# Side-chain recognition between a minibinder and a Spo0A homolog

The surface covered by this binder was a stretch of helices and loops, with a little strand, on the stage 0 sporulation protein A homolog from Eubacteriales. The binder was a helical miniprotein of 79 residues.

Target sequence: MSFNSEELEKVKILVVDDHLLFAEGTVALLSFEPRILVVGIAKNGISCLDFFSKTEIDVVLLDIQLPDICGTDLIDEIKKVQPKVKILMMTGHNPKGYVTKSLSKGANGFLLKECSVKELIQGILTVYDGEVYLSQGLENLLQSKNNDNNVHIPVNYEKKPCNLLTPREIEIIELVSQGFRSKEIALVTGINVRTVDFHVRNIFLKLKVNTRLEAVLRYKDEGFSNC

Starting binder: NNLTLFEQLRPLIERFLYLTYYKPDDKEALDEVFNEILDILEENEAPYEQISEMVDAFEDGNFLGTIIFLVGIIIRHDQ

Predicted starting complex, target first:
């Protein structure tokens, strides 16, 4: 049971993430939780430490990839300023190798950005209460089965791209070029037909074409197939 | 139209959150509500780059990311 929502002070949270759309959405989502007060957004390590020098923070949601410093390396600097802060790491990328490092540096929890709203709230409140929180999907991933070649990696910019098309759009146009229609693409990829159509429309816009045939020809002639 | 993007989306957001909390495995219901959200975003000409991030999150089963991006889109649009 808990009376914390009646008269107790709210859990003060700093969001540290350089992806501003994501950070702004996170702040707005957390504002619906009465036990939580988001004190700000820091878009890099420098602004994060500035917040800590000026404001008492109970929990920090700390992204691993920041433009000036890796989030795991920022843990030490944060703890120098406010040793009692709870640090909840977040990542949209392969967490292997970061979880152990973060925990050894004093992080109190680790979330995947793919976690549920419930897990986000539970993670924050759990680390605030002094317990360690690990995302459910993360526990399964870390209980690896003797190999690391099957890690489901969120895609990123590391692939050599056509730069014009995203990795998902490349997957879609490859299937289009093989003669698959939207329903068949949906079946193969597990994506619903409506979002397949969304991707196809965006591909046409990016390639500046109006028909499926034009898209395939443009894709093959322009060297996009090397992607 | 006098309705803000949030006002148009609010019932769908409520249904999406309900499904993610109580029926997260109901792919058909989740797809249906997401498709309606996507239709409204496109009708209101929300930037396709922002919509694309939300779509990618949804397709990966990342429902937290989905709602976070959606709320971010709404805030930027309705300001």
């Amino acid at each position: 049971m808990s009376f914390n929502s009646e008269e107790l002070e709210k859990v003060k949270i700093l969001v540290v993430d350089d992806h501003l759309l994501f950070a702004e959405g996170t702040v707005a989502l957390l504002s619906f939780e009465p036990r939580i007060l988001v004190v700000g957004i820091a878009k890099n390590g420098i602004s994060c430490l500035d917040f800590f020098s000026k404001t008492e923070i109970d929990v920090v949601l700390l992204d691993i990839q920041l433009p000036d410093i890796c989030g795991t390396d920022l843990i030490d600097e944060i703890k120098k300023v406010q040793p009692k802060v709870k640090i909840l790491m977040m990542t949209g990328h392969n967490p292997k190798g970061y979880v152990t490092k973060s925990l050894s540096k004093g992080a109190n929890g680790f979330l995947l950005k793919e976690c549920s709203v419930k897990e986000l709230i539970q993670g924050i409140l759990t680390v605030y209460d002094g317990e360690v929180y690990l995302s459910q999907g993360l526990e399964n991933l870390l209980q690896s089965k003797n190999n690391d070649n099957n890690v489901h990696i969120p895609v990123n910019y590391e692939k050599k791209p056509c730069n014009l098309l995203t990795p998902r759009e490349i997957e879609i146009i490859e299937l289009v070029s093989q003669g698959f229609r939207s329903k068949e693409i949906a079946l193969v990829t597990g994506i619903n037909v409506r979002t397949v159509d969304f991707h196809v429309r965006n591909i046409f816009l990016k390639l500046k074409v109006n028909t499926r045939l034009e898209a395939v020809l443009r894709y093959k002639d322009e060297g996009f197939s090397n992607c | 139209n006098n309705l803000t993007l949030f006002e148009q989306l609010r019932p769908l957001i409520e249904r999406f959150l309900y499904l993610t909390y109580y029926k997260p495995d109901d792919k058909e219901a989740l797809d249906e509500v997401f498709n309606e959200i996507l239709d409204i975003l496109e009708e209101n000409e929300a930037p396709y780059e922002q919509i694309s991030e939300m779509v990618d999150a949804f397709e990966d089963g990342n429902f937290l990311g989905t709602i976070i991006f959606l709320v971010g889109i709404i805030i930027r649009h309705d300001q």

All structures and binding outcomes described here were computed, not measured. Each step made one or more substitutions in the best binder so far, called the parent.

## 1. I51K

Binder I51 lay in helix 3, its contacts unknown because the starting design could not be placed reliably on the target. Once I51K was made, the binder was predicted to grip more loosely than the parent, which was kept. The variant's placement was also uncertain, leaving the loss unexplained.

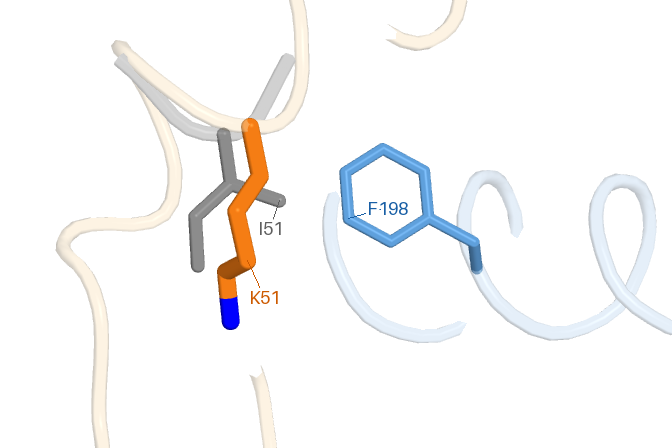
I51K is shown near target F198, with the old side chain gray, the new one orange and target residues blue. Here and below, any dashes link polar atoms that lie close in one sampled model; the description keeps to bonds found in a majority of the models.

## 2. F58Y and D60L

Binder F58 and D60, also in helix 3, had no assignable partners. What F58Y with D60L did was leave predicted binding about as it was. No dependable binding mode emerged, and neither substitution was retained.

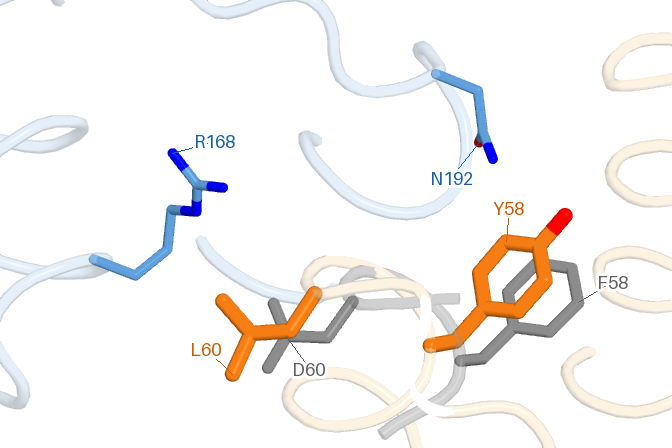
D60L and F58Y appear with target R168 and N192.

## 3. E53D

E53D shortened an acidic helix 3 side chain whose contacts were unknown. It left the modelled hold essentially unchanged. The binder's position stayed unresolved, and the parent stood.

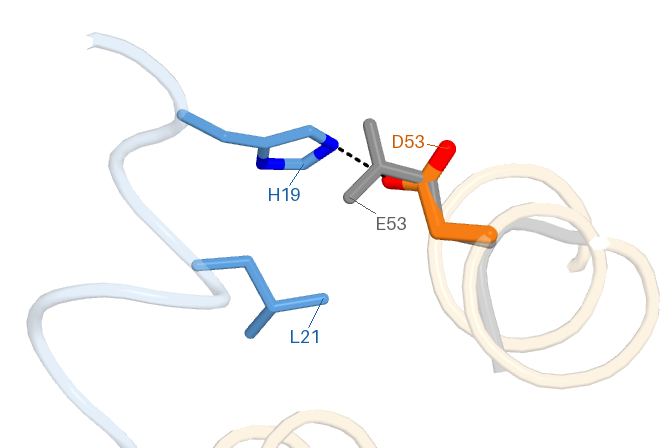
E53D is drawn beside target H19 and L21.

## 4. Y48R

Binder Y48, in helix 3, likewise had no defined contacts. With Y48R in place, the binder was predicted to grip more tightly, and this variant became the parent.

The complex now had a credible arrangement. R48 lay against target F198, R201 and L205 and hydrogen-bonded to N202 and the F198 backbone. Arginine probably suited the site by combining a long aliphatic stem with a hydrogen-donating tip.

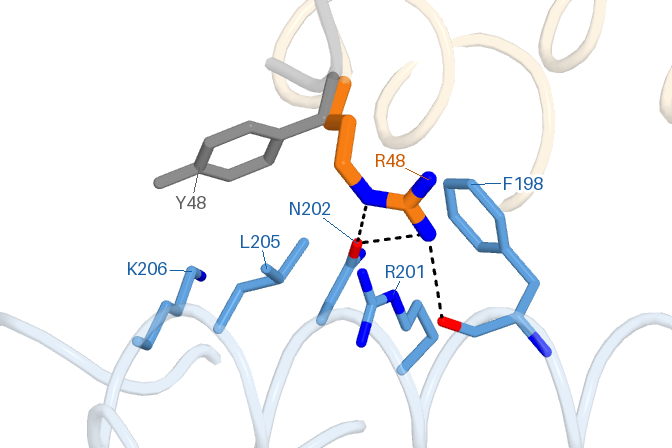
Y48R is shown among target F198, R201, N202 and L205.

## 5. E59L

In helix 3, binder E59 formed a salt bridge with target R168, touched I191 and H199, and hydrogen-bonded to T195 and H199. The effect of E59L was to reduce predicted binding, so E59 stayed. The variant could no longer be positioned with confidence, presumably because leucine could sustain none of that polar network.

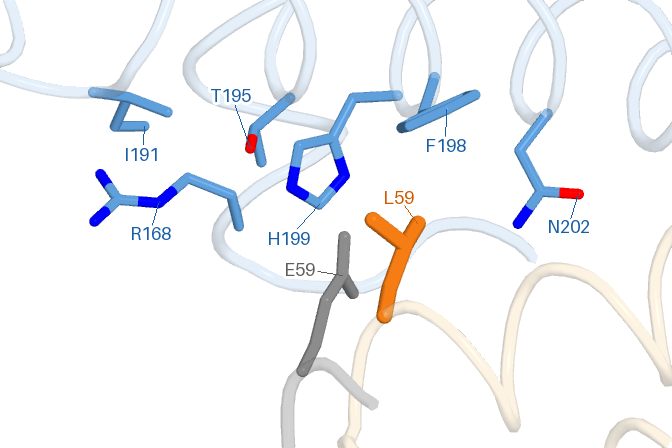
E59L appears with target R168, I191, T195 and H199.

## 6. Y21E and N62E

Binder Y21, in helix 1, rested on target K118, while binder N62, in a loop, rested on target E114. Y21E with N62E left the predicted hold far tighter, and both were carried forward.

E21 kept the K118 contact and added a salt bridge, while E62 lay against target K113. Elsewhere, binder L17 reached target V117, and binder E59 and D60 gained packing and a salt bridge, respectively, with target R168. Binder S52 lost its hydrogen bond to target N202, and binder L64 its contact with target S116. Placing acids near lysines plausibly helped, but this step could not apportion the credit.

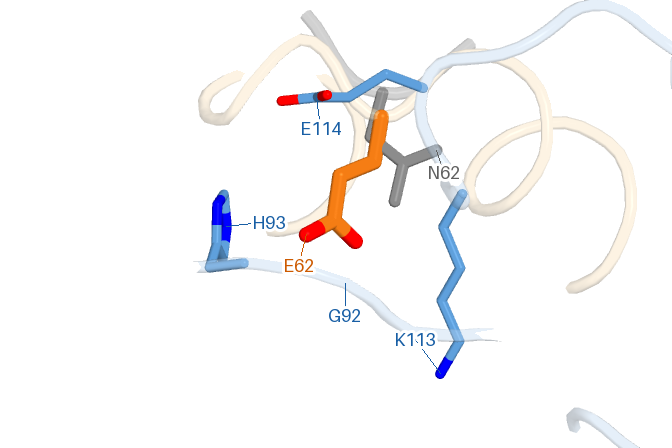
N62E is drawn with target G92, H93, K113 and E114.

## 7. F63V

Binder F63, in helix 4, only grazed target K113, E114 and C115. After F63V, the binder was expected to grip about as tightly as the parent, which was kept. V63 touched E114 and made a main-chain hydrogen bond with K113, and binder S52 regained its bond to target N202. The aromatic ring apparently contributed little.

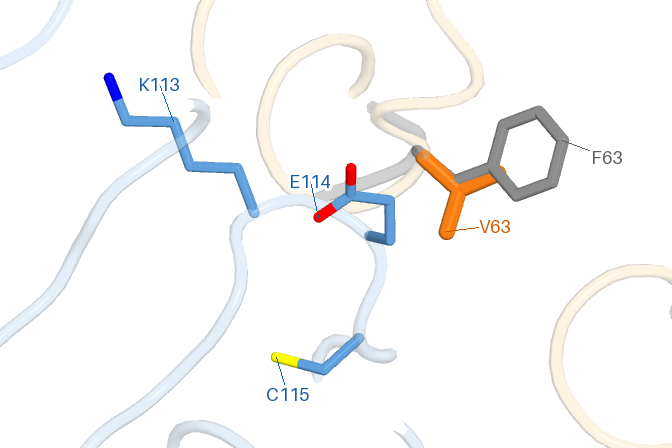
F63V is shown beside target K113, E114 and C115.

## 8. E62M and F69I

Binder loop residue E62 contacted target K113, and binder F69, in helix 4, sat against target H19, L21 and F22. What E62M with F69I did was reduce predicted binding sharply, and both were discarded.

M62 touched target G92, K113 and E114. I69 kept L21 and F22 but not H19, with which binder E53 also stopped packing. Gains at binder S52 and I73 did not compensate. Losing the charge, the ring or both could have been responsible.

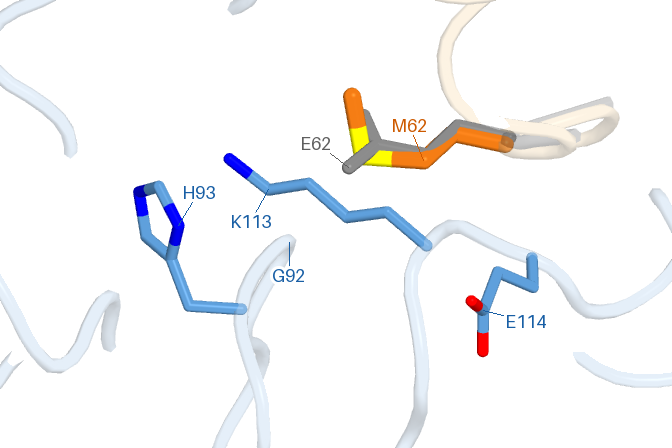
E62M appears among target G92, H93, K113 and E114.

## 9. E42T

From helix 2, binder E42 formed a salt bridge with target R194 and leaned on F198. E42T left the computed hold much as it was and was not adopted. T42 scarcely reached either residue, while binder I73 gained contact with target L21. The bridge seemed dispensable, as exposed ion pairs often are.

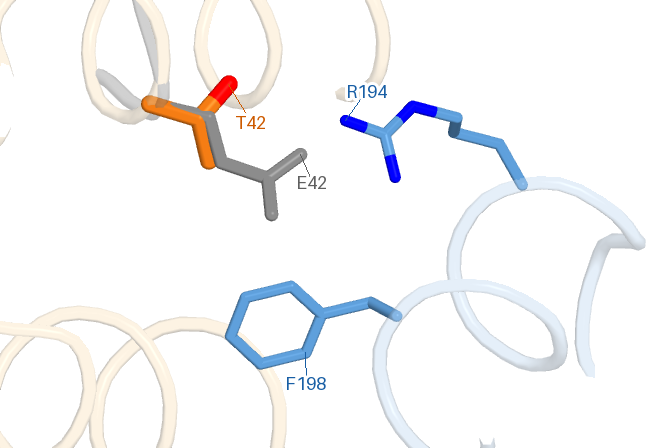
E42T is drawn with target R194 and F198.

## 10. F69Q

This substitution changed only binder F69, whose ring met target H19, L21 and F22. Once F69Q was made, the binder was predicted to grip far more loosely, so F69 remained.

Q69 retained only L21, and binder E53 again lost its packing against H19. Neither glutamine nor isoleucine had spanned this patch, suggesting that it called for a broad aromatic face.

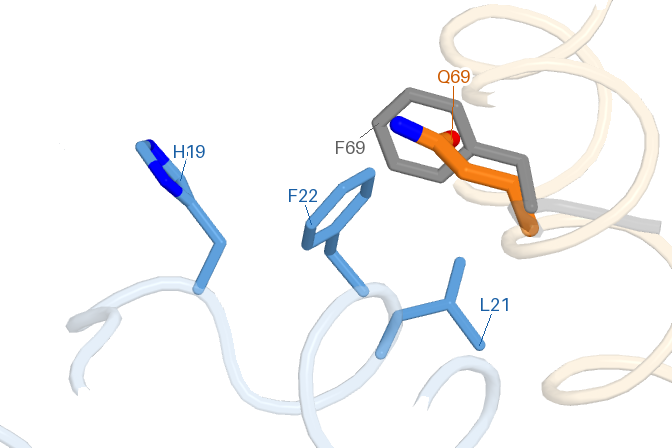
F69Q is shown against target H19, L21 and F22.

## 11. L17F and L64I

Binder L17, in helix 1, touched target V117. Binder L64, in helix 4, nestled among target K113, C115, V117 and L120, with main-chain hydrogen bonds to K113 and C115. The effect of L17F with L64I was a large drop in predicted binding, and neither was kept.

Both new residues preserved those contacts, I64 added target M90, and binder S52 bonded to target N202. However, binder G65 lost its main-chain bond to K113. The β-branched isoleucine may have disturbed the adjoining backbone, although crowding by F17 could not be excluded.

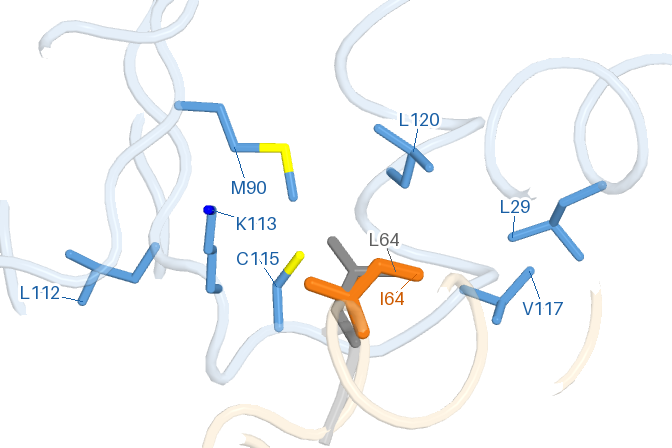
L64I appears among target M90, K113, C115, V117 and L120.

## 12. V71M

Binder V71, in helix 4, lay over target G25 and A28. V71M left the predicted hold tighter and passed into the parent.

M71 kept those contacts and extended to target L29 and F32. Binder F6 also met F32, while binder E62 came against the like-charged target E114. The longer, flexible methionine probably covered hydrophobic surface beyond valine's reach.

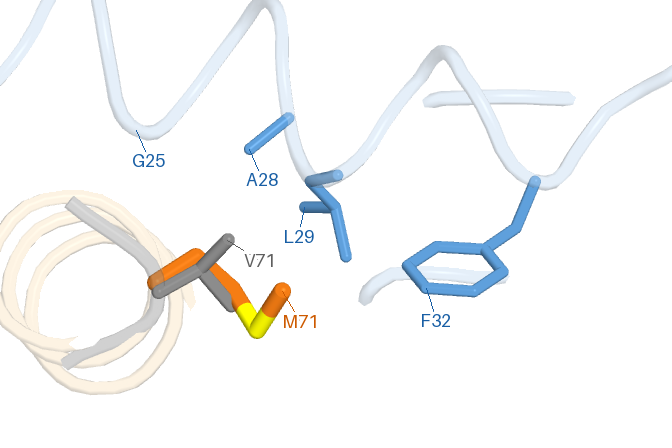
V71M is drawn with target G25, A28, L29 and F32.

## 13. E21L

Binder E21 lay along target K118 and formed a salt bridge with it. With E21L, the binder was predicted to grip far more loosely than the parent, which was retained. L21 still touched K118, but the ion pair was gone, suggesting that packing alone, as tyrosine had also offered, was a poor substitute.

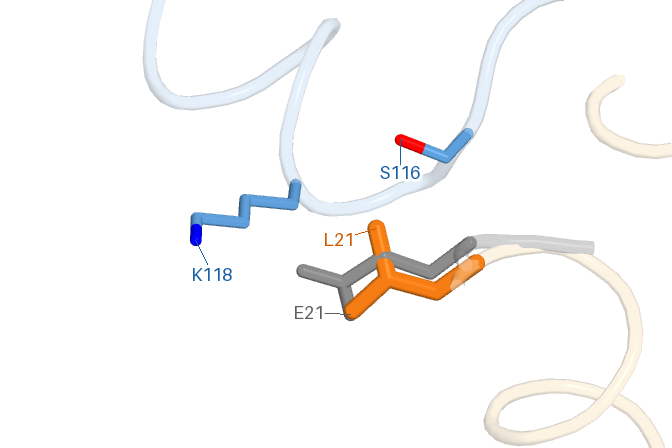
E21L is shown beside target S116 and K118.

## 14. F58Y

Binder F58, in helix 3, merely brushed target N192. What F58Y did on its own was leave predicted binding about the same, and it was not retained. Y58 was equally peripheral, its hydroxyl apparently finding no useful partner.

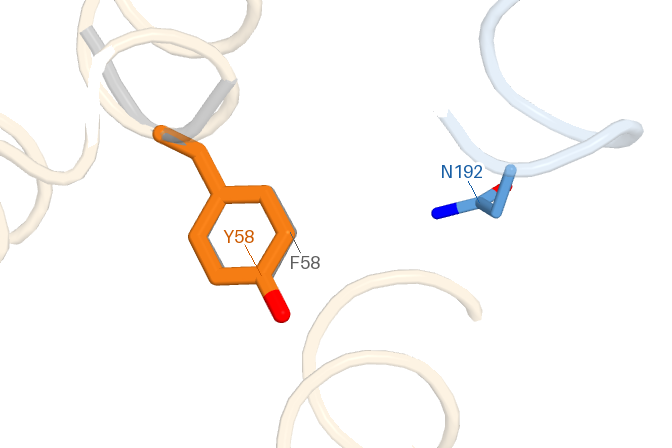
F58Y appears next to target N192.

## 15. E21Q

E21Q replaced the binder's salt-bridge partner for target K118 with a neutral amide of similar shape. It left the modelled hold looser, so E21 stayed.

Q21 touched K118 without the bridge, and binder R48 sat near the like-charged target R201. Together with E21L, this pointed to the value of the negative charge. Glutamine's polarity may have made it less costly than leucine.

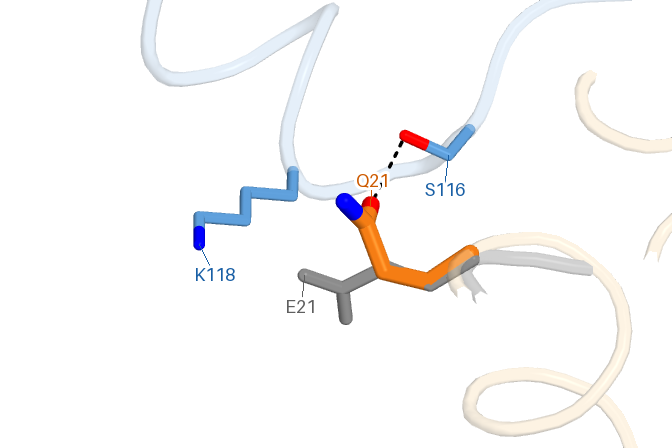
E21Q is drawn with target S116 and K118.

## 16. I68Q

Binder I68, in helix 4, pressed against target F22, G25 and T26. Once I68Q was made, the binder was expected to grip more loosely, and the parent was kept.

Q68 touched target F22 and L29 and hydrogen-bonded to T26. Binder I67 and I73 gained contacts, and binder E62 parted from target E114. The new hydrogen bond probably failed to repay the cost of desolvating an amide in largely nonpolar surroundings.

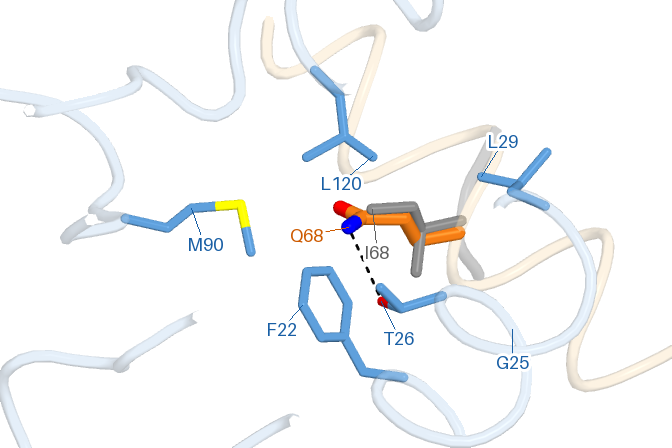
I68Q is shown among target F22, G25, T26 and L29.

## The preferred design and what the target favored

The best design carried Y21E, Y48R, N62E and V71M. It was predicted to bind far better than the start, through a confidently modelled interface.

Final binder: NNLTLFEQLRPLIERFLYLTEYKPDDKEALDEVFNEILDILEENEAPREQISEMVDAFEDGEFLGTIIFLMGIIIRHDQ

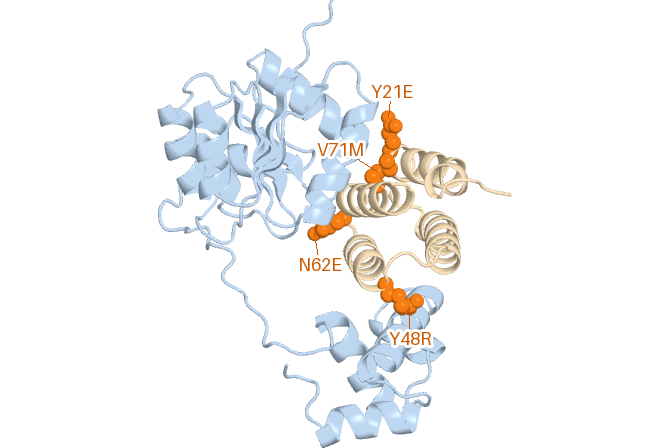
The whole final complex is shown with the target pale blue, the binder pale orange and side chains that differ from the start as orange spheres.

Along the target surface from H19 to F32, the predictions favored hydrophobic side chains on binder helix 4: isoleucine at 68, an aromatic ring at 69 and the long reach of methionine at 71. Nearby, binder residues 63 to 65 paired with the target backbone at K113 and C115, with binder L64 tucked alongside.

Elsewhere they favored matched polar groups: an acid at binder 21 for target K118, glutamate at binder 59 for target R168, T195 and H199, and arginine at binder 48 for target F198 and N202. Binder positions 42, 58 and 63 tolerated the substitutions tried.

The predictions argued against removing the charge at binder 21 or 59, putting glutamine at 68 or 69, and combining L17F with L64I or E62M with F69I.